Researcher: The target is the pilus assembly protein PilY from Pseudomonadaceae.

Target sequence: MRIRLHLSLTALSLIFLSGLTHAATFEAVGTIDDVRLGQNLVVVEATTYALPNKTVINGTPAILQLKPGYLIGFSGAEASPHPIIESVYLYPDSVRRVEEGEQP

Starting antibody Fv, numbered sequentially along each chain: VH: QVQLQQSGPRLVRPSQTLSLTCAISGDSDSLRRFSWSWIRQSPSRGLEWLGRTSVGAGQRNDYAVSVKSRITVNPDTSRNQFTLQLNSVTPEDTALYYCARVGGFEGPFGIAFAYWGQGTLVTVSS VL: QSALTQPASVSGSPGQSITISCTGTSSDVVDFEPLSWYQQHPDKAPKVLLYEVSKRPSGVSSRFSGSKSGNTASLTISGLQAEDQADYHCSSRLRKGQYVFGGGTKLTVL

Folding the sequences together gives this model.
């Protein structure tokens, strides 16, 4: 079972309107359409996100662990040209389904 | 503390457009986060998911196949609300309509319809 | 027909255990990991009972448990009580980002 440390949503959501410009935050769930390793990008349900190497799952860059068809929960900050993913949860049954579909 | 408040007419005539609004309030929530759905309930079909909007970095809408030719869900981020438009209604569209949020339940990635509007009973009748 | 099928009704006596099933038409269409269960009393909105098949929210009794085998998820209520008489719904995400509810199950406590 993978239990992830939760980010404090209240800390992220309280950055607005503090007198300095702060990026709005987002939180989403979606199925991965494509992973673009060389560009540090992932496409989730038709929206492109930046997924930098510093965003990890269990100490390894998350982008190295994702494939099309996986279901992820993720959060981060809005940015240009792409919103930046800062935290990822990978749903284990989606991994099993994709890996089983790739066998024989 | 998130609250979803629905508004809209309770009687709509056949062939008209049913329009409902869901306004979101609460200390830490905004329409730009999570997924926001319309769901209806009737004795003949039970709970029926109609469609959703998600407004992260770009708007995404998904609709149930049964209504996709007639439905639009529109987010309004400036008013922190979203609307349902269901065109060309018939008496079969009579139902209790709910808005609901998915996401952020029991942690940042919980997927459940955990926050519901109060419900609006819409009757389609001549 | 919904992509998720539930029995229309189940019944049990106080103290017994009962199980309500939620069966998907295909694992290629229904994504079972985000499957959730809802309890609905008359004139109330549904309340989350379980999410991610078997996870229990804060404040939900341990008498409620969930499991999955193949294309069928199950809600089990142990130690049945009168207040458990309600409608029960399952819901999950389809692979293309849509959601779906099962047809619902009326539980009668005898």
């Amino acid at each position: 079972m993978r239990i992830r440390l939760h980010l404090s949503l209240t800390a992220l959501s309280l950055i607005f309107l503090s007198g300095l410009t702060h990026a709005a935050t987002f939180e989403a769930v979606g199925t991965i359409d494509d992973v673009r390793l060389g560009q540090n990008l992932v496409v989730v349900e038709a929206t492109t996100y930046a997924l930098p190497n510093k965003t990890v799952i269990n100490g390894t860059p998350a982008i190295l662990q994702l494939k099309p068809g996986y279901l992820i929960g993720f959060s981060g900050a809005e940015a240009s040209p792409h919103p930046i993913i800062e935290s990822v949860y990978l749903y284990p049954d989606s991994v099993r389904r994709v890996e089983e579909g790739e066998q024989p | 503390q998130v609250q979803l408040q629905q508004s809209g007419p309770r009687l709509v005539r056949p062939s008209q457009t049913l329009s409902l609004t869901c306004a979101i309030s609460g200390d830490s929530d905004s329409l730009r986060r999570f997924s926001w759905s319309w769901i209806r309930q009737s004795p003949s079909r039970g709970l029926e998911w109609l469609g959703r909007t998600s407004v992260g970095a770009g708007q995404r809408n998904d609709y149930a196949v049964s209504v996709k030719s007639r439905i639009t869900v529109n987010p309004d981020t400036s008013r922190n609300q979203f609307t349902l438009q269901l065109n060309s209604v018939t008496p079969e569209d009579t139902a209790l309509y709910y808005c609901a949020r998915v996401g952020g339940f029991e942690g940042p990635f919980g997927i459940a319809f955990a926050y519901w509007g109060q419900g609006t009973l819409v009757t389609v009748s001549s | 027909q919904s992509a998720l099928t539930q029995p229309a009704s189940v019944s049990g006596s106080p103290g017994q255990s009962i199980t309500i099933s939620c069966t998907g038409t295909s694992s290629d269409v229904v994504d079972f990991e985000p499957l959730s269960w809802y309890q609905q009393h008359p004139d109330k909105a549904p309340k989350v009972l379980l999410y991610e098949v078997s996870k229990r929210p804060s404040g939900v009794s341990s008498r409620f448990s969930g499991s999955k085998s193949g294309n069928t998820a199950s809600l089990t209520i142990s130690g049945l009580q009168a207040e458990d008489q309600a409608d029960y719904h399952c819901s999950s995400r389809l692979r293309k980002g849509q959601y779906v509810f099962g047809g619902g199950t009326k539980l009668t406590v005898l």

Modeller: All structures and binding outcomes here are computed predictions, not measurements.

Researcher: The first design is VL D31F in CDR-L1, where aspartate rests against target Leu71 and forms a salt bridge with target Arg97. What happens?

Modeller: Computed binding stays about level, so the parent sequence is kept. Phenylalanine finds no lasting contact, which suggests the aspartate's interactions are dispensable in this setting.

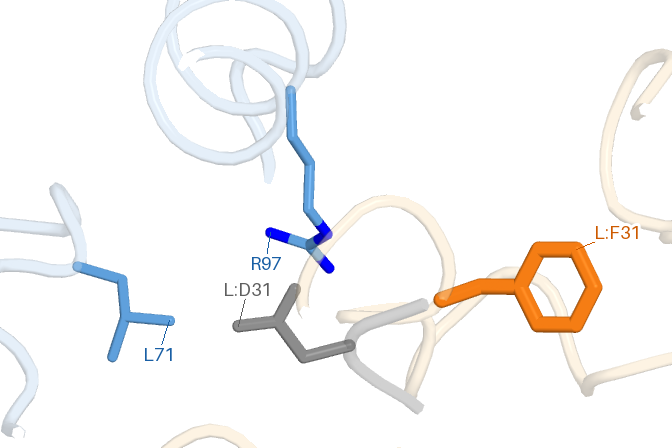
VL D31F beside target Leu71 and Arg97, with the old side chain gray, the new one orange and target residues blue. Only one of the repeated predictions is pictured each time, with dashes for its possible hydrogen bonds; the discussion ignores those that don't recur across predictions.

Researcher: What about VH S28T? This CDR-H1 serine has no stable contact with PilY.

Modeller: Predicted affinity is essentially unchanged, and the mutation is dropped. Threonine also stays off the target, probably why the swap matters little, although VL Pro34 now meets target Tyr91.

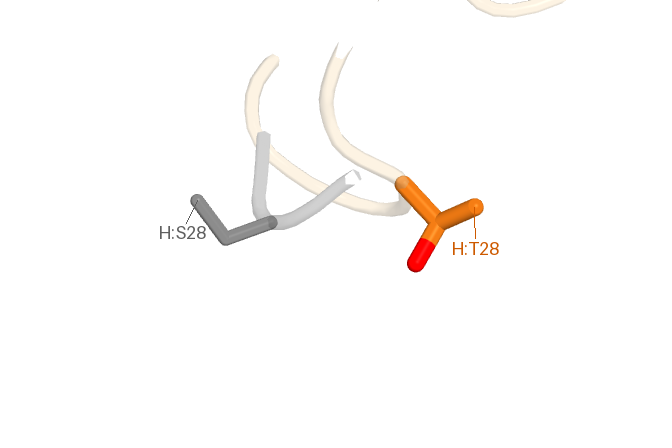
VH S28T, with the old binder overlaid on the new pose and no target residue near enough to draw.

Researcher: In CDR-H3, VH Ile111 lies against target Val29. How does I111A fare?

Modeller: About the same in computed binding, so isoleucine stays. Alanine only grazes Val29, while VH Arg33 gains a backbone-to-backbone hydrogen bond with target Glu27. That gain may offset the lost packing.

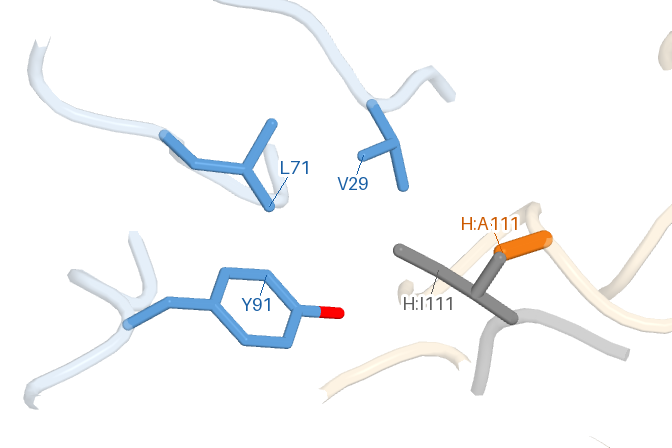
VH I111A with target Val29, Leu71 and Tyr91.

Researcher: VL R95E reverses a charge in CDR-L3, where the arginine touches the likewise positive target Arg97. What is predicted?

Modeller: No real shift in affinity is expected, and the parent sequence stands. Glutamate removes the like-charge pairing but makes no persistent contact, so perhaps it only trades away some packing along with some repulsion.

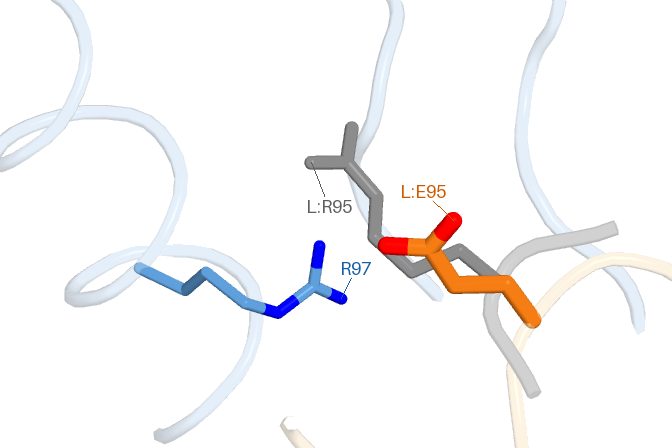
VL R95E with target Arg97.

Researcher: And VL P34I, replacing a CDR-L1 proline that sits against target Leu71?

Modeller: Computed binding goes up sharply, and this becomes the parent sequence. Isoleucine packs against target Tyr91. Meanwhile, VL Glu33 leaves target Pro92, and VL Lys68 is no longer near the positive target Arg96. A branched hydrocarbon plausibly suits the aromatic ring, and removing proline may also let the loop settle differently.

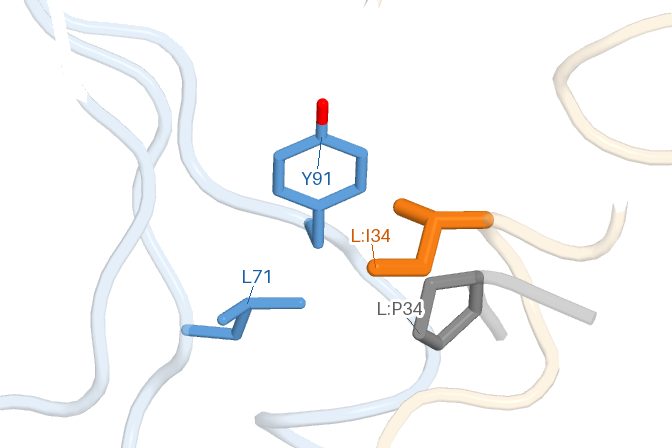
VL P34I with target Leu71 and Tyr91.

Researcher: The next design pairs VH F105L with VL D31G. The CDR-H3 phenylalanine has no regular partner, while the aspartate touches target Leu71 and pairs with target Arg97. The result?

Modeller: The pair is expected to reduce affinity and is set aside. VH Leu105 remains out of contact, and VL Gly31 just brushes Arg97. Since VL D31F gave up the same contacts without a penalty, a looser loop or the changed parent sequence might matter, but neither mutation can be singled out.

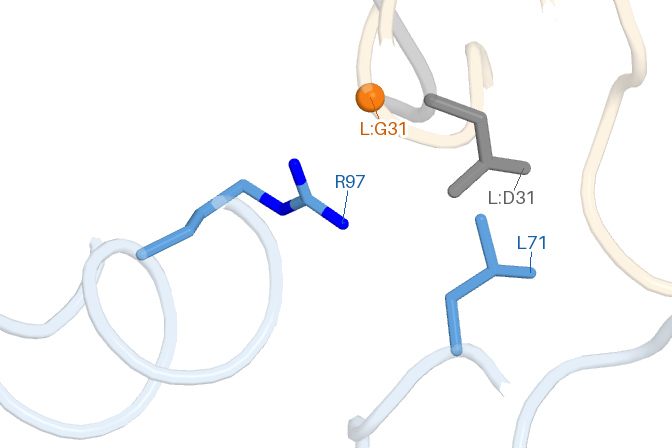
VL D31G with target Leu71 and Arg97.

Researcher: VH Arg33 in CDR-H1 leans on target Thr25, and its backbone bonds to that of target Glu27. What does R33N do?

Modeller: Computed binding goes down, so arginine is retained. Asparagine hardly reaches Thr25, and the backbone bond disappears. The long side chain may help hold the loop against this target strand.

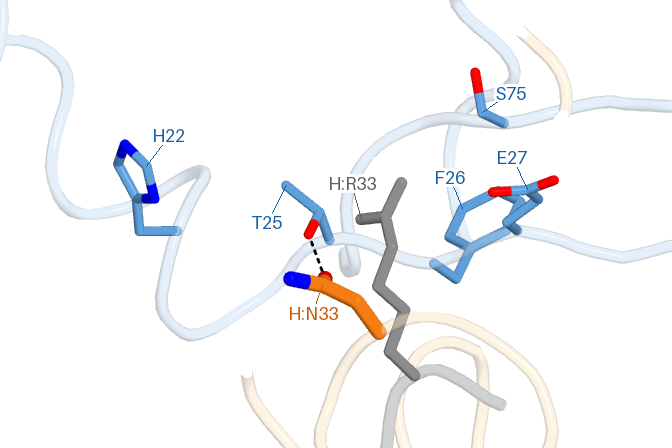
VH R33N with target residues including Thr25, Phe26 and Glu27.

Researcher: How about VH G56F with VL E33K? The CDR-H2 glycine grazes target Glu78. The CDR-L1 glutamate contacts target Tyr91 and Asp93 and hydrogen-bonds to the backbone of target Ser94.

Modeller: Together they are expected to reduce affinity, and neither is kept. VH Phe56 meets target Phe26 and Ala28, while VH Ala57 loses Phe26. VL Lys33 keeps only Tyr91. VL Asp31 loses its salt bridge to target Arg97 and now lies against target Tyr91 and the negative Asp93. Poorer polar pairing may outweigh the added packing, though the two mutations' effects are not separated.

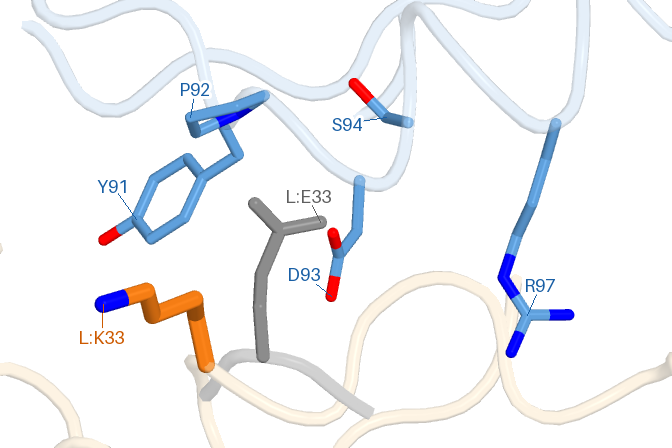
VL E33K with target residues including Tyr91, Asp93, Ser94 and Arg97.

Researcher: VH A57G removes a methyl group in CDR-H2, where alanine touches target Phe26, Tyr49 and Pro83. What follows?

Modeller: This is expected to enhance affinity, and it joins the parent sequence. The glycine backbone hydrogen-bonds to target Tyr49 and Glu78. Without a side chain, the loop can probably approach or bend in a way that makes those bonds possible.

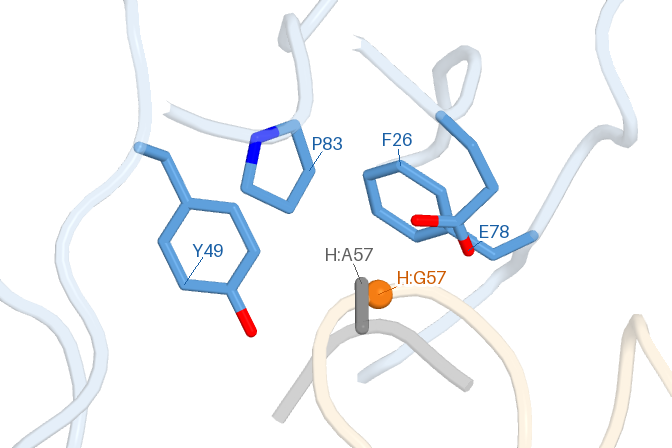
VH A57G with target Phe26, Tyr49, Glu78 and Pro83.

Researcher: In CDR-L3, VL Arg93 lies along target Val29 and forms a salt bridge with target Glu45. What about R93P?

Modeller: Computed binding goes down steeply, so the parent sequence stands. Proline holds neither contact. It lacks both the reach and the positive charge, which likely explains the drop, and it may also constrain the loop.

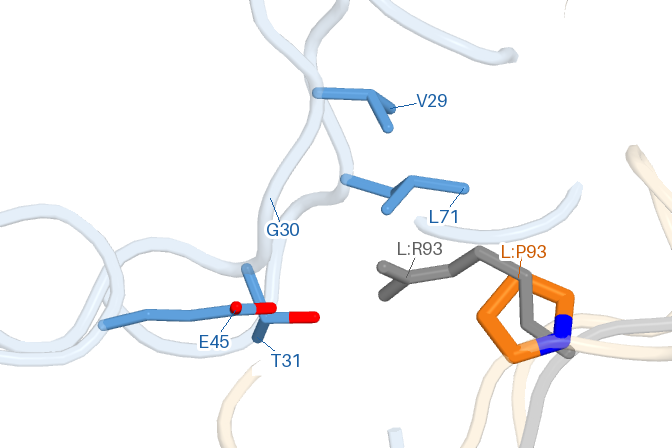
VL R93P with target residues including Val29 and Glu45.

Researcher: Now take VH G57A with VL D31G. The VH glycine bonds to target Tyr49 and Glu78, and the VL aspartate touches target Leu71.

Modeller: That combination is expected to reduce affinity greatly and is not adopted. VH Ala57 exchanges the hydrogen bonds for packing with target Phe26 and Pro83, VL Gly31 has no lasting contact, and VH Arg33 loses its packing against target Thr25. Undoing the earlier glycine gain probably contributes, while the share due to D31G is uncertain.

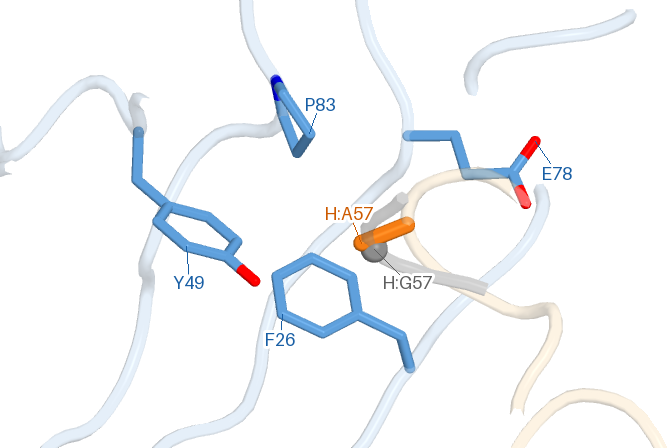
VH G57A with target Phe26, Tyr49, Glu78 and Pro83.

Researcher: VL Glu33 currently contacts target Tyr91, Asp93 and Ser94, with a salt bridge to target Arg97. What does shortening it with E33D do?

Modeller: Computed binding hardly moves, and glutamate stays. Aspartate loses the salt bridge but touches target Tyr91, Pro92 and Asp93, bonding to the Asp93 backbone despite their shared negative charge. The two arrangements appear roughly equivalent.

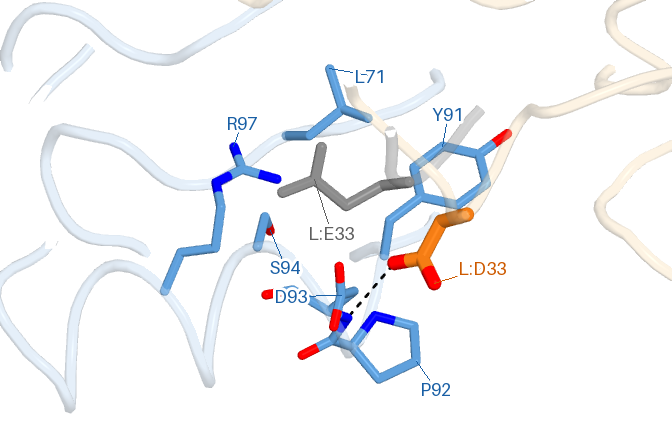
VL E33D with target residues including Tyr91, Pro92, Asp93 and Arg97.

Researcher: What if VL E33R comes with VL I34M? The glutamate starts with those same contacts, and the isoleucine rests on target Tyr91.

Modeller: Computed binding goes down by a wide margin, so both are discarded. VL Arg33 hydrogen-bonds to target Tyr89 and touches Tyr91, while VL Met34 contacts target Leu71 and Tyr91. The bridge to target Arg97 is gone, and VL Asp31 approaches the like-charged target Asp93. As with E33K, a positive charge may fit poorly here, but both cases involve a second mutation.

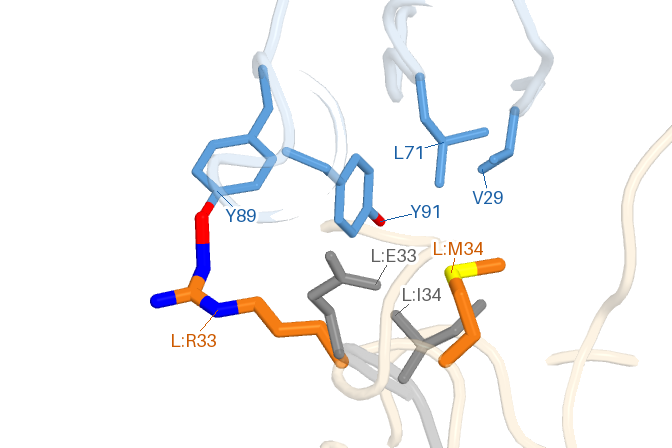
VL E33R and I34M with target Val29, Leu71, Tyr89 and Tyr91, the old binder overlaid on the new pose.

Researcher: VL R93N puts a neutral polar residue in place of the arginine contacting target Val29 and Glu45. How does it compare?

Modeller: It is expected to reduce affinity substantially, and arginine remains. Asparagine keeps neither partner. This suggests that the proline result reflects the missing arginine more than any special backbone restriction.

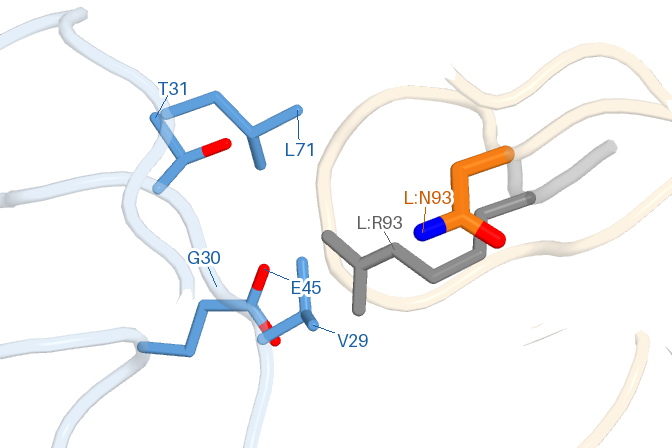
VL R93N with target residues including Val29 and Glu45.

Researcher: Consider VH R32Q with VL V30G. The CDR-H1 arginine only skims target Thr25 and Phe26, and the CDR-L1 valine has no consistent contact.

Modeller: Computed binding goes up, and both enter the parent sequence. VH Gln32 lightly touches target Ala24, Thr25 and Glu78, while VL Gly30 stays out of contact. Nearby, VL Asp31 shifts from target Leu71 to Arg97, and VL Glu33 picks up Leu71. The loops may settle more comfortably, but these contacts do not clearly explain the gain or assign it to either mutation.

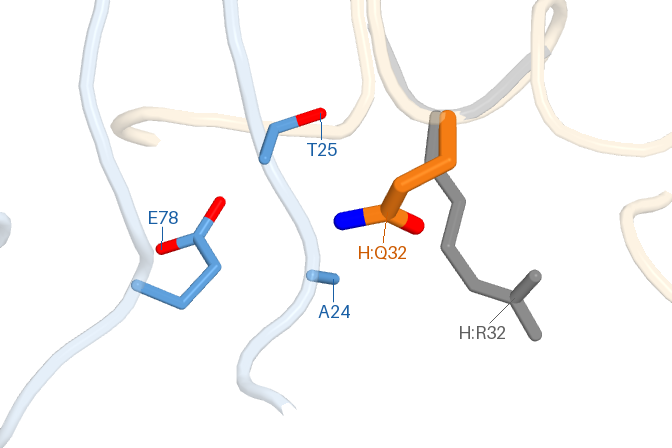
VH R32Q with target Ala24, Thr25 and Glu78.

Researcher: VH I111R introduces a charge where isoleucine meets target Val29. What comes of that?

Modeller: The mutation is expected to reduce affinity and is left out. Arginine still touches Val29 and adds a salt bridge to target Glu27. VH Arg33 also pairs with Glu27, and VH Gln32 bonds to target Glu78, so the contacts alone do not explain the loss. Since alanine was tolerated earlier, the cost may lie in accommodating a bulky, charged group.

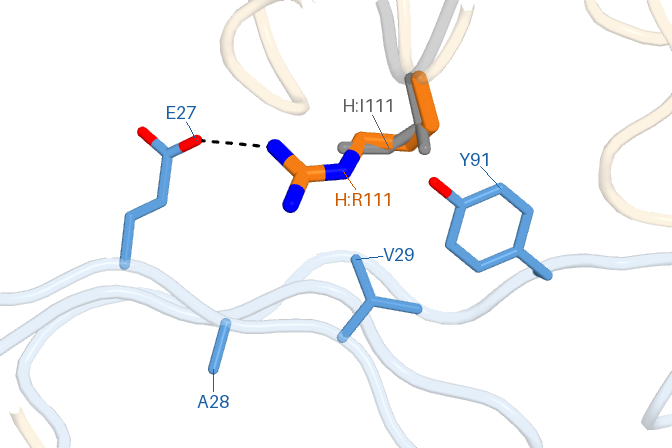
VH I111R with target Glu27, Ala28, Val29 and Tyr91.

Researcher: And VL R93H? The arginine now hydrogen-bonds to the backbone of target Val29, besides packing there and pairing with target Glu45.

Modeller: Computed binding goes down, leaving the parent sequence in place. Histidine makes only glancing contact with target Val29 and Leu71. The VL Gly97 backbone gains a bond to Glu45, while VL Glu52 loses its packing against target Tyr89. Shorter and mostly neutral, histidine seems unable to cover arginine's roles.

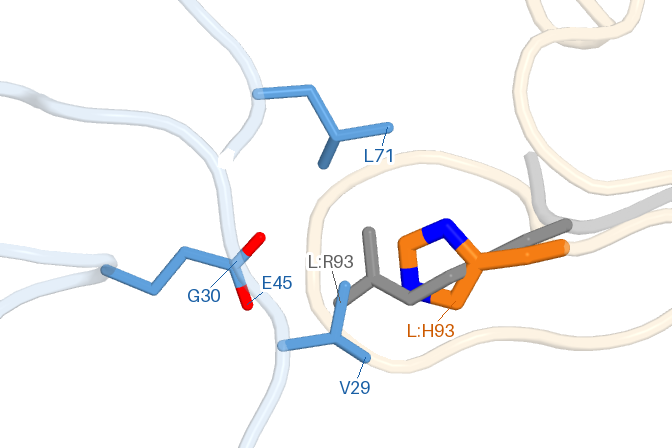
VL R93H with target Val29, Gly30, Glu45 and Leu71.

Researcher: What about VH G57F with VH F105L? The glycine backbone bonds to target Tyr49 and Glu78, and the phenylalanine has no settled target contact.

Modeller: This design is expected to reduce affinity strongly and is not carried forward. VH Phe57 touches target Pro83 but loses both bonds, VH Leu105 stays off the target, and VH Arg33 gains a salt bridge with target Glu27. As with alanine, a side chain at VH position 57 may obstruct the backbone's approach, though F105L could contribute.

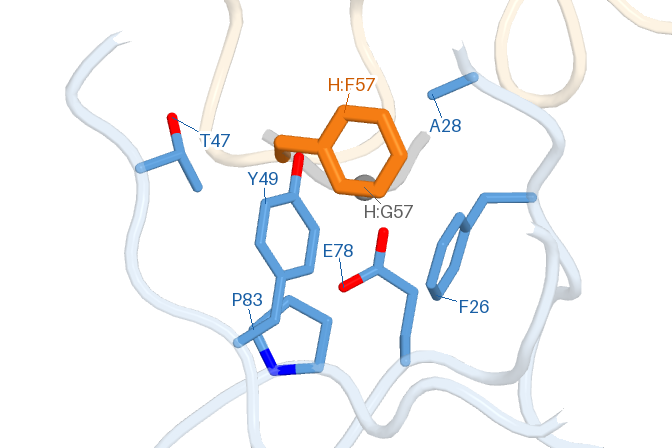
VH G57F with target residues including Tyr49, Glu78 and Pro83.

Researcher: Which design is best overall?

Modeller: The one carrying VH R32Q and A57G with VL V30G and P34I. Its computed binding is far above that of the starting antibody, and its interface is predicted with confidence.

Final sequence: VH: QVQLQQSGPRLVRPSQTLSLTCAISGDSDSLQRFSWSWIRQSPSRGLEWLGRTSVGGGQRNDYAVSVKSRITVNPDTSRNQFTLQLNSVTPEDTALYYCARVGGFEGPFGIAFAYWGQGTLVTVSS VL: QSALTQPASVSGSPGQSITISCTGTSSDVGDFEILSWYQQHPDKAPKVLLYEVSKRPSGVSSRFSGSKSGNTASLTISGLQAEDQADYHCSSRLRKGQYVFGGGTKLTVL

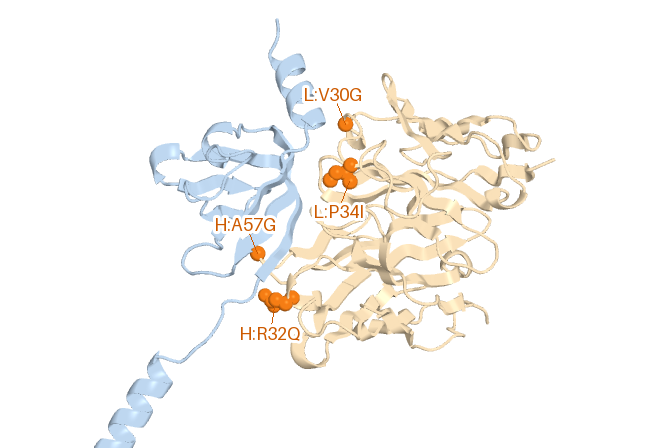
The whole final complex, with the target pale blue, the binder pale orange and side chains that differ from the start as orange spheres.

Researcher: So what does this target want from a binder?

Modeller: The predictions favor a long, positive arginine at VL position 93, reaching target Val29 and Glu45, and a hydrophobic isoleucine at VL 34, against target Leu71 and Tyr91. They also favor glycine at VH 57, whose backbone bonds to target Tyr49 and Glu78, and arginine at VH 33, beside target Thr25 and Glu27. Single mutations support each of these.

More tentatively, they favor an acidic residue at VL 33, a nonpolar one at VH 111, and VH Gln32 together with VL Gly30. The final model also has VH Phe34 against target Glu27, VH Arg60 paired with target Glu45, VL Glu52 on target Tyr89 and Tyr91, and VL Lys68 paired with target Asp93, though no design varies them.

The predictions argue against shorter, neutral replacements for VL Arg93 or VH Arg33, a side chain at VH 57, and arginine at VH 111, despite its added salt bridge. A positive charge at VL 33 and glycine at VL 31 also look unfavorable, but only on the evidence of paired mutations.